Side-chain changes in a minibinder against a Sphingobacterium NlpE-like protein

The target was an NlpE-like protein from Sphingobacterium, and the sequence used may represent one domain of it. The site lay across several strands and their adjoining loops, where aromatic and other nonpolar side chains were interspersed with charged ones.

Target sequence: MKILNIGLSLLIFATACQQKDKKKDDQAQMGSDTTSVAAAIAENGTYQYLKNGDTISLIIAIDGDRVHGDLNYNWKEKDRNVGHIDGILKDGILLADYTFASEGQQSVRQVAFKFSKNRAVEGFGDMEEKGGKMSFVASDKLAYDEKFVLEKLSQ

Starting design, a helical minibinder of 86 residues: SLLEALRQAIREFQYAGKGKKRDLGKKIIAMAQETYENGMKGKMTEEQRDRFFELMDEMREAYENGRGEAFLRILELIIYVFHKAQ

A model of the two together, with the target as the first chain:
Amino acid sequence: MKILNIGLSLLIFATACQQKDKKKDDQAQMGSDTTSVAAAIAENGTYQYLKNGDTISLIIAIDGDRVHGDLNYNWKEKDRNVGHIDGILKDGILLADYTFASEGQQSVRQVAFKFSKNRAVEGFGDMEEKGGKMSFVASDKLAYDEKFVLEKLSQ
Amino acid sequence: SLLEALRQAIREFQYAGKGKKRDLGKKIIAMAQETYENGMKGKMTEEQRDRFFELMDEMREAYENGRGEAFLRILELIIYVFHKAQ
């Protein structure tokens, strides 16, 4: 019966510490990310967006600052864009030419992806047509909307 | 703004599945026409207006044929016409 008083006091302090620990853990994880400059901003492998059976797969191979790979938009009704990318990775941002086939037609457009740990987010911005290719008007002013994140697959 | 709403719709359209694309595509066509009527036509030259209507016809054709990537590309061109007119 008096055990409740000491146990309750310790539980109360532990609970407060655990609430702080939860916030600390979140802050510590964010802090760790900011101190790791060389940490795998972009890594070889597959980054995938998956929602309602639709997938967008970015498969990359990094060679220095050059990146080659595939970018596939696969919708569950067999509607898809299938193609390859070739571009330059700089400061965690891939800017690439995307050559793809869609509905019996081949096209080229620029794409951009901003990498963070185990994530890639596509960049969006105004585009113009130059020589049959859709290119960003200002590739340094793209919006990266985390709502449409591609998560790196573990293999 | 209506133009910013069109830009956001591009992002959602590109990542949407086929059924959602059909719903979004219908809304996007209406939004583009409204943006023209209620904001842009008075700022546009006759050549820009002719280009806008040409692109709208192409966008409706892509929509009717379920060609999502063509629809998206044409919408980008429409937004560029609006941007140049400002």

The starting design met the target mainly through two helices. Helix 1 lay against a largely aromatic patch that included target Tyr49, Tyr73, Phe124 and Phe148, while helix 4 ran from target Phe100 and Glu103 past Met127 and Met134 to Glu128. Each variant was made from the current lead, initially the starting design, and ranked against it. All structures and binding effects described here were computed, and would need to be confirmed by experiment.

The Y15M change replaced a helix 1 tyrosine that packed against target Tyr49, Ile56, Glu122, Phe124 and Phe148 and formed a hydrogen bond to Glu122. In this variant, predicted recognition of the target was far poorer. No reliable bound arrangement emerged. Methionine has neither the flat ring nor the hydroxyl of tyrosine, so both packing and polar anchoring probably suffered.

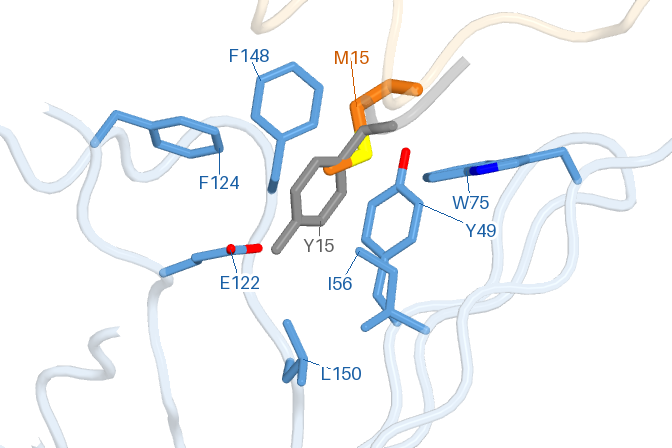
Y15M is shown with the old side chain in gray, the new one in orange and target residues, including Tyr49, Ile56, Glu122, Phe124 and Phe148, in blue. Each close-up shows one of several predicted models, with close polar atoms joined by dashes; the text goes by what most predictions agree on, which may be fewer bonds.

On helix 4, Y80I replaced a tyrosine that hydrogen-bonded to target Glu128 and rested against both Glu128 and Val137. Modelled binding under Y80I was severely impaired, and the binder could not be placed with confidence. A short, branched isoleucine cannot supply that hydrogen bond and may also have lacked the reach to cover this surface.

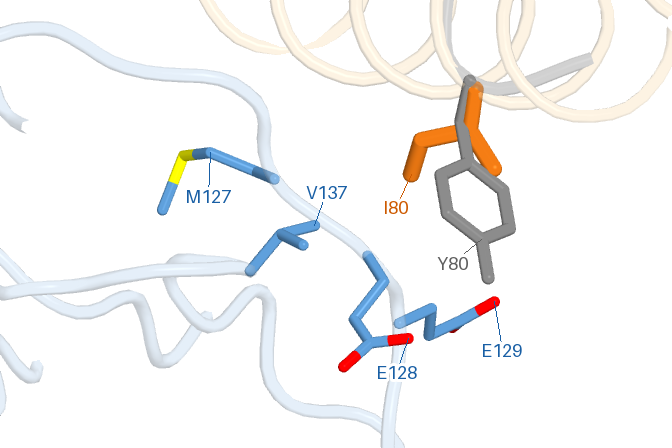
Y80I is overlaid on the earlier design's pose beside target Met127, Glu128, Glu129 and Val137.

Y15V put valine in place of the tyrosine that linked the aromatic patch with target Glu122. Against the target, it made for a far worse predicted binder. The complex was too uncertain to show new contacts, but valine was presumably too small to fill the space and offered the glutamate no partner.

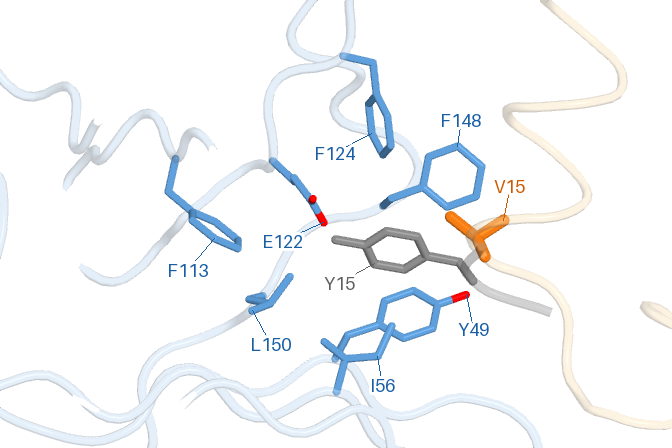
Y15V is overlaid on the earlier design's pose among target Tyr49, Ile56, Glu122, Phe124 and Phe148.

K26E reversed the charge of a helix 2 lysine that had no persistent contact with the target. With this change made, the binder was predicted to bind far worse, and its position on the target became uncertain. Direct contacts did not explain the result. An effect on the binder's own fold, or longer-range repulsion from the site's many acidic residues, was possible.

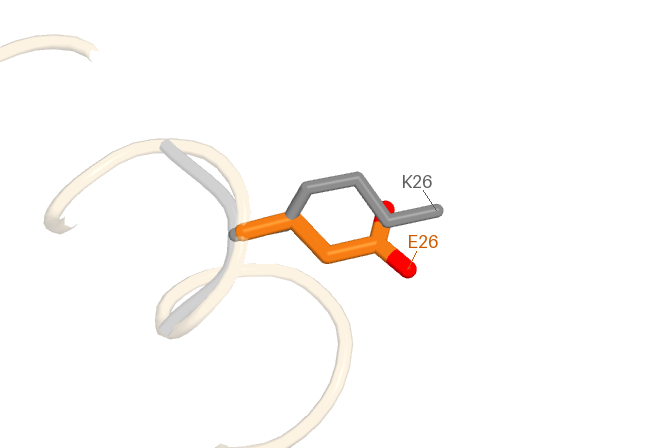
K26E is overlaid on the earlier design's pose, with no target residue near enough to be drawn.

R11Y exchanged a helix 1 arginine that lay against target Phe124 and Phe148. When the binder carried R11Y, its computed affinity fell sharply, and no dependable model of the complex resulted. Although tyrosine often pairs well with phenylalanine, its rigid ring may have been unable to follow a surface that the flexible arginine could lie along.

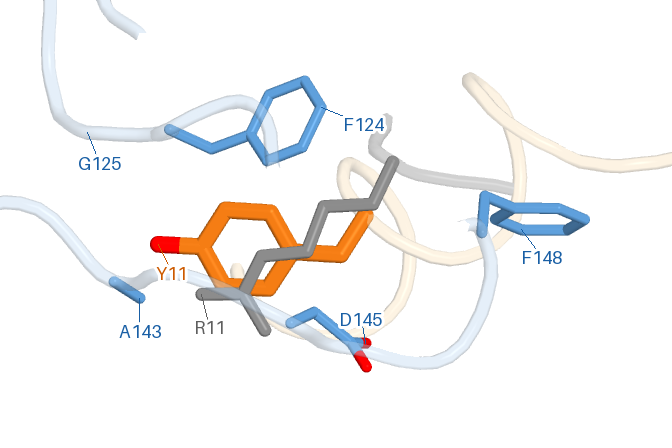
R11Y is shown with target Phe124, Gly125, Ala143, Asp145 and Phe148.

Q14F replaced a helix 1 glutamine that hydrogen-bonded to target Tyr73 and Glu122 and touched Phe124. What it produced was weaker predicted binding, without a well-defined bound structure. Phenylalanine can make neither hydrogen bond, so it probably left the target's polar groups unsatisfied.

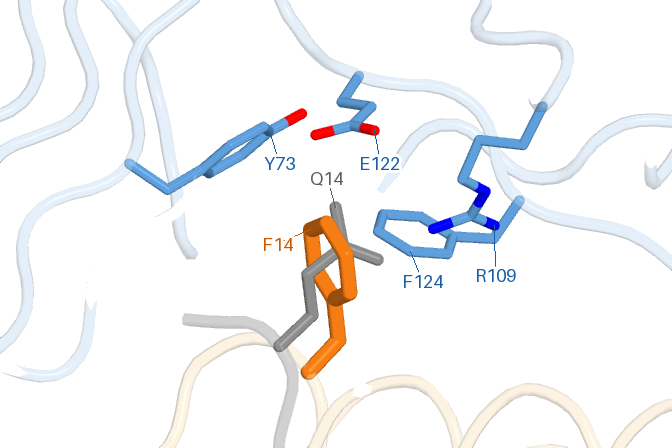
Q14F is shown with target Tyr73, Arg109, Glu122 and Phe124.

E12M altered a helix 1 glutamate that formed a salt bridge with target Lys147 and leaned on Phe148. In the E12M variant, computed recognition of the target was much poorer. New contacts could not be assigned reliably. Methionine could in principle pack against a phenylalanine, which suggested that the charge pair was the important loss.

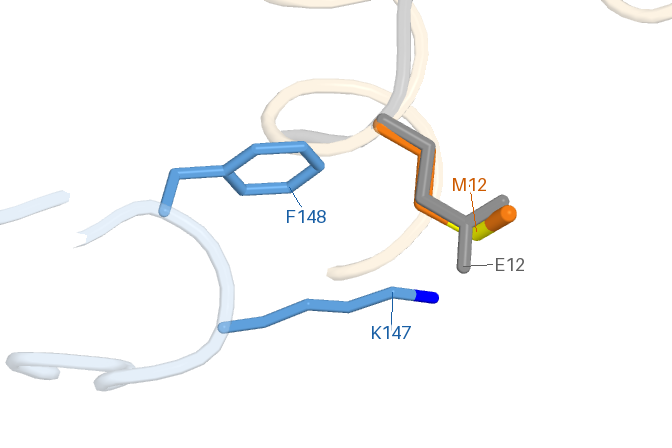
E12M is shown with target Lys147 and Phe148.

R73V substituted a helix 4 arginine that packed against target Met134. Predicted binding under R73V was greatly impaired, and the model did not settle on a trustworthy placement. Valine is short and branches close to the backbone, so it may have both fallen short of the target and destabilized the helix.

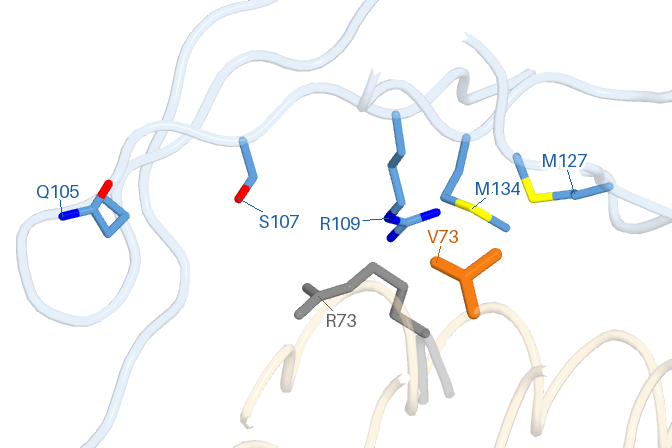
R73V is shown with target Gln105, Ser107, Arg109, Met127 and Met134.

Y15W introduced a larger aromatic ring where tyrosine had sat among target Tyr49, Ile56, Phe124 and Phe148 and bonded to Glu122. It made for a much worse binder in the predictions, with no secure fit to the target. Together with the methionine and valine results, this suggested that the position needed tyrosine's particular shape and hydroxyl, and that nonpolar or aromatic character alone was insufficient.

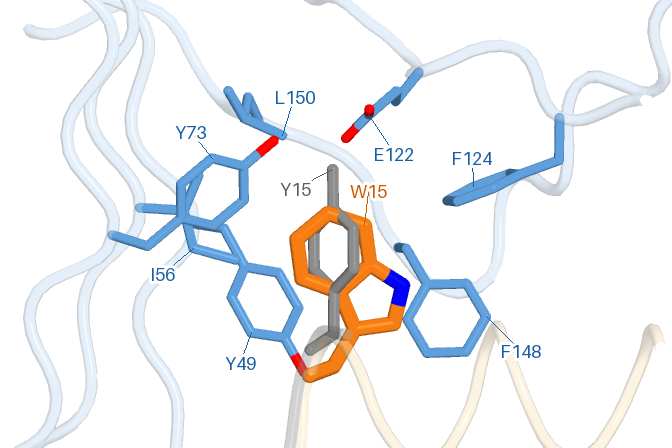
Y15W is overlaid on the earlier design's pose among target Tyr49, Ile56, Tyr73, Glu122, Phe124 and Phe148.

Q14H placed histidine where glutamine had bridged target Tyr73 and Glu122 beside Phe124. With Q14H made, the binder was expected to bind the target better, and this variant became the current lead. Binder His14 kept both hydrogen bonds and the Phe124 contact, and also packed against Tyr73. Elsewhere, binder Glu76 gained a salt bridge with target Arg109. Unlike phenylalanine, histidine offers a ring that can also form hydrogen bonds, which probably suited this partly polar edge of the patch.

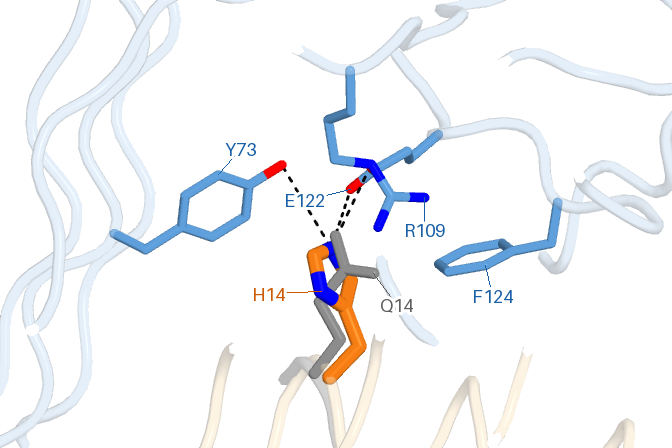
Q14H is shown with target Tyr73, Arg109, Glu122 and Phe124.

On the Q14H background, R73Q replaced the arginine resting on target Met134. When the binder carried this change, its predicted affinity held roughly steady, and the change was not retained. Binder Gln73 only grazed target Phe100, Ser107 and Met134, while binder Tyr15 picked up a contact with target Leu150. The positive charge thus appeared dispensable. Glutamine is longer and better suited to a helix than valine, which might explain their different outcomes, although the two were tested in different backgrounds.

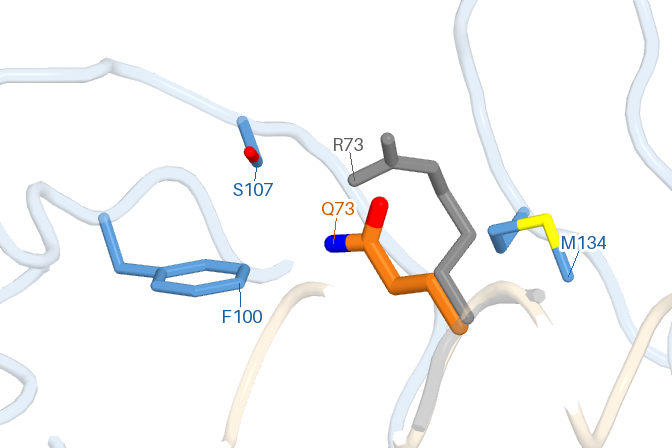
R73Q is shown with target Phe100, Ser107 and Met134.

L72K changed a helix 4 leucine that made only glancing contact with target Arg109. What it produced was far tighter predicted binding, and Q14H/L72K became the current lead. The new lysine sat near Arg109, a pairing of like charges that would ordinarily be unfavorable, so the contacts did not account for the gain. The lysine may instead have complemented the acidic character of the wider site.

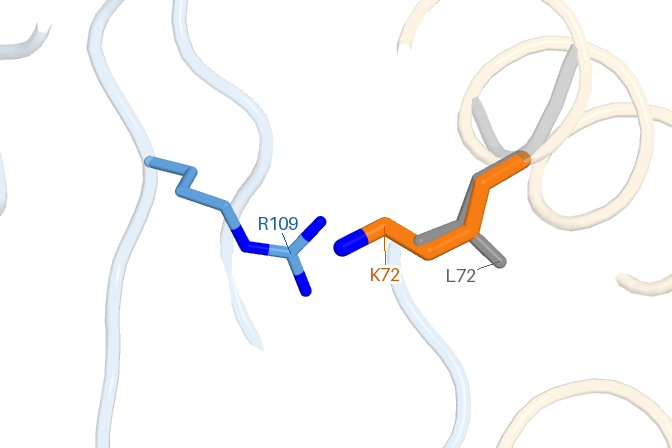
L72K is shown beside target Arg109.

E76I replaced the helix 4 glutamate that now paired with target Arg109 and lay against Met127. In this variant, modelled recognition of the target was poorer. Isoleucine packed against both target Met127 and Met134, but the salt bridge was gone, and the added nonpolar contact apparently did not make up for it.

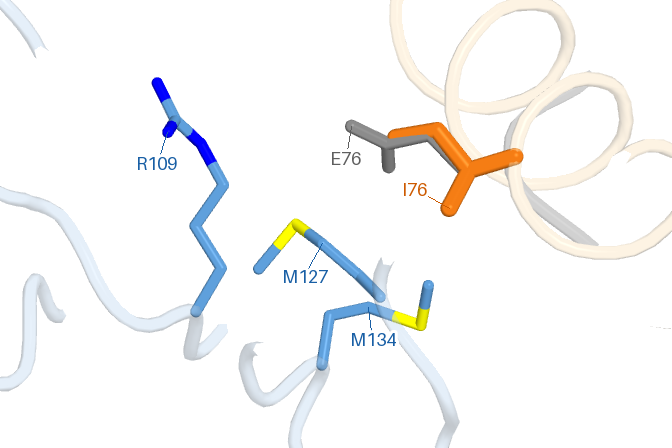
E76I is shown with target Arg109, Met127 and Met134.

Y80K put lysine in place of the tyrosine that bonded to target Glu128 and covered Val137. Computed binding under Y80K was impaired. The lysine lay along Glu128 and formed a salt bridge with it, but no longer packed against Val137. Since isoleucine had also ranked lower, the position seemed to favor a side chain that combined broad packing with a polar tip.

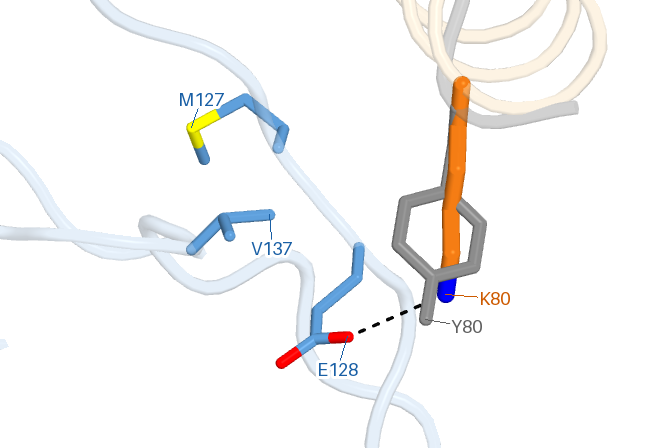
Y80K is shown with target Met127, Glu128 and Val137.

K72E reversed the charge of the binder lysine lying near target Arg109. Against the target, it made for a far worse predicted binder, and the current lead kept Lys72. The glutamate did form a salt bridge with Arg109. In addition, binder His14 regained a hydrogen bond to target Tyr73 that was absent in the current lead, and binder Tyr15 packed against target Glu122. These favorable-looking contacts did not explain the drop, although the result was consistent with the acidic surroundings mattering more at this position than the nearest neighbor.

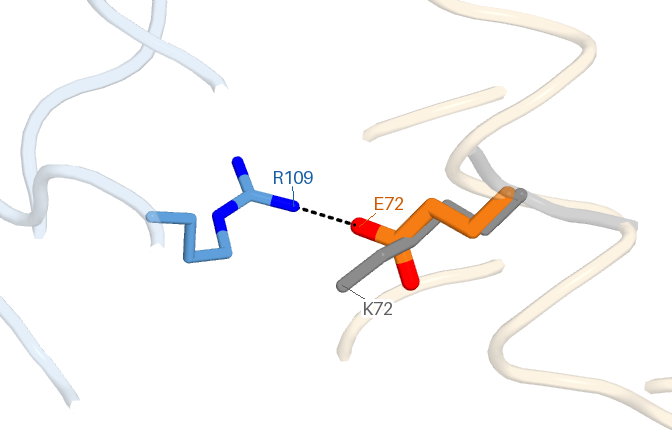
K72E is shown beside target Arg109.

L77K exchanged a helix 4 leucine that rested on target Met134. With this change made, the binder was predicted to bind better, and Q14H/L72K/L77K became the current lead. Binder Lys77 retained the Met134 contact and added a salt bridge with target Glu129. Its hydrocarbon stem probably stood in for leucine while its charged tip reached an additional partner.

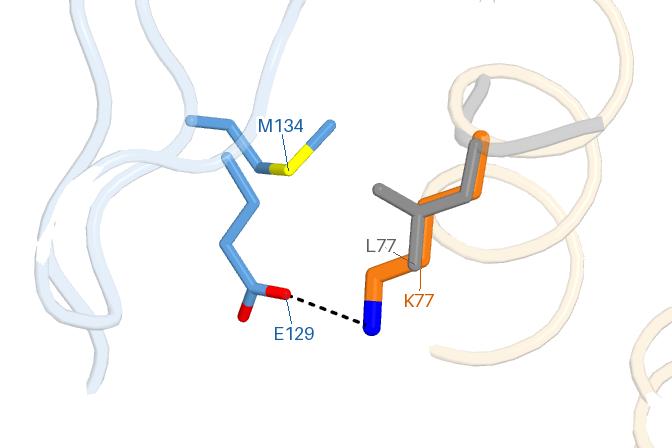
L77K is shown with target Glu129 and Met134.

H83R replaced a histidine near the end of helix 4 that only brushed target Asp126 and Val137. When the binder carried H83R, its computed affinity stayed about level, and the current lead was unchanged. Arginine packed against both residues and formed a salt bridge with Asp126. The cost of ordering and desolvating a flexible side chain may have offset these contacts, particularly as binder Arg7 already paired with that aspartate.

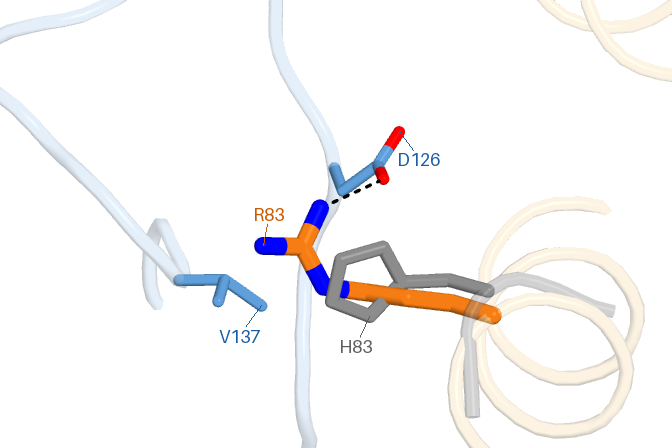
H83R is shown with target Asp126 and Val137.

The best design overall was Q14H/L72K/L77K. It ranked far above the starting design in predicted binding, and its interface was modelled with confidence.

Final sequence: SLLEALRQAIREFHYAGKGKKRDLGKKIIAMAQETYENGMKGKMTEEQRDRFFELMDEMREAYENGRGEAFKRILEKIIYVFHKAQ

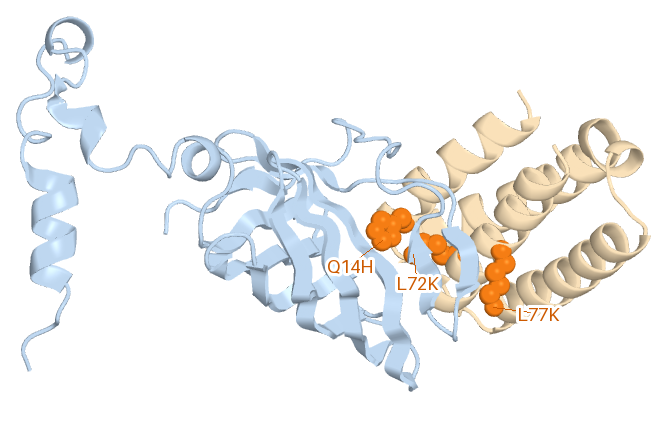
The whole final complex is shown with the target in pale blue, the binder in pale orange and the Q14H/L72K/L77K side chains as orange spheres.

Taken together, the predictions favored a binder that combined packing with polar contacts on both helices. On helix 1, this meant tyrosine at position 15 and a hydrogen-bonding ring, histidine, at position 14, both engaging target Glu122 within the aromatic patch. Binder Arg11 against target Phe124 and binder Glu12 opposite target Lys147 were each strongly preferred to the one alternative tried. The salt bridge from binder Arg7 to target Asp126, and the contacts of binder residues 67 to 70 around target Glu103, also formed part of the interface but were not varied.

On helix 4, the predictions favored lysine at positions 72 and 77, glutamate at 76 opposite target Arg109, and tyrosine at 80 across target Glu128 and Val137. Position 73 accepted arginine or glutamine, and position 83 histidine or arginine. They disfavored replacing either interface tyrosine, trading a hydrogen bond or salt bridge for a purely nonpolar side chain at 12, 14 or 76, placing valine at 73, and introducing glutamate at 26 or 72. A new salt bridge was not in itself a sign of better predicted binding, and among those made by a changed side chain, only the one at position 77 accompanied a gain.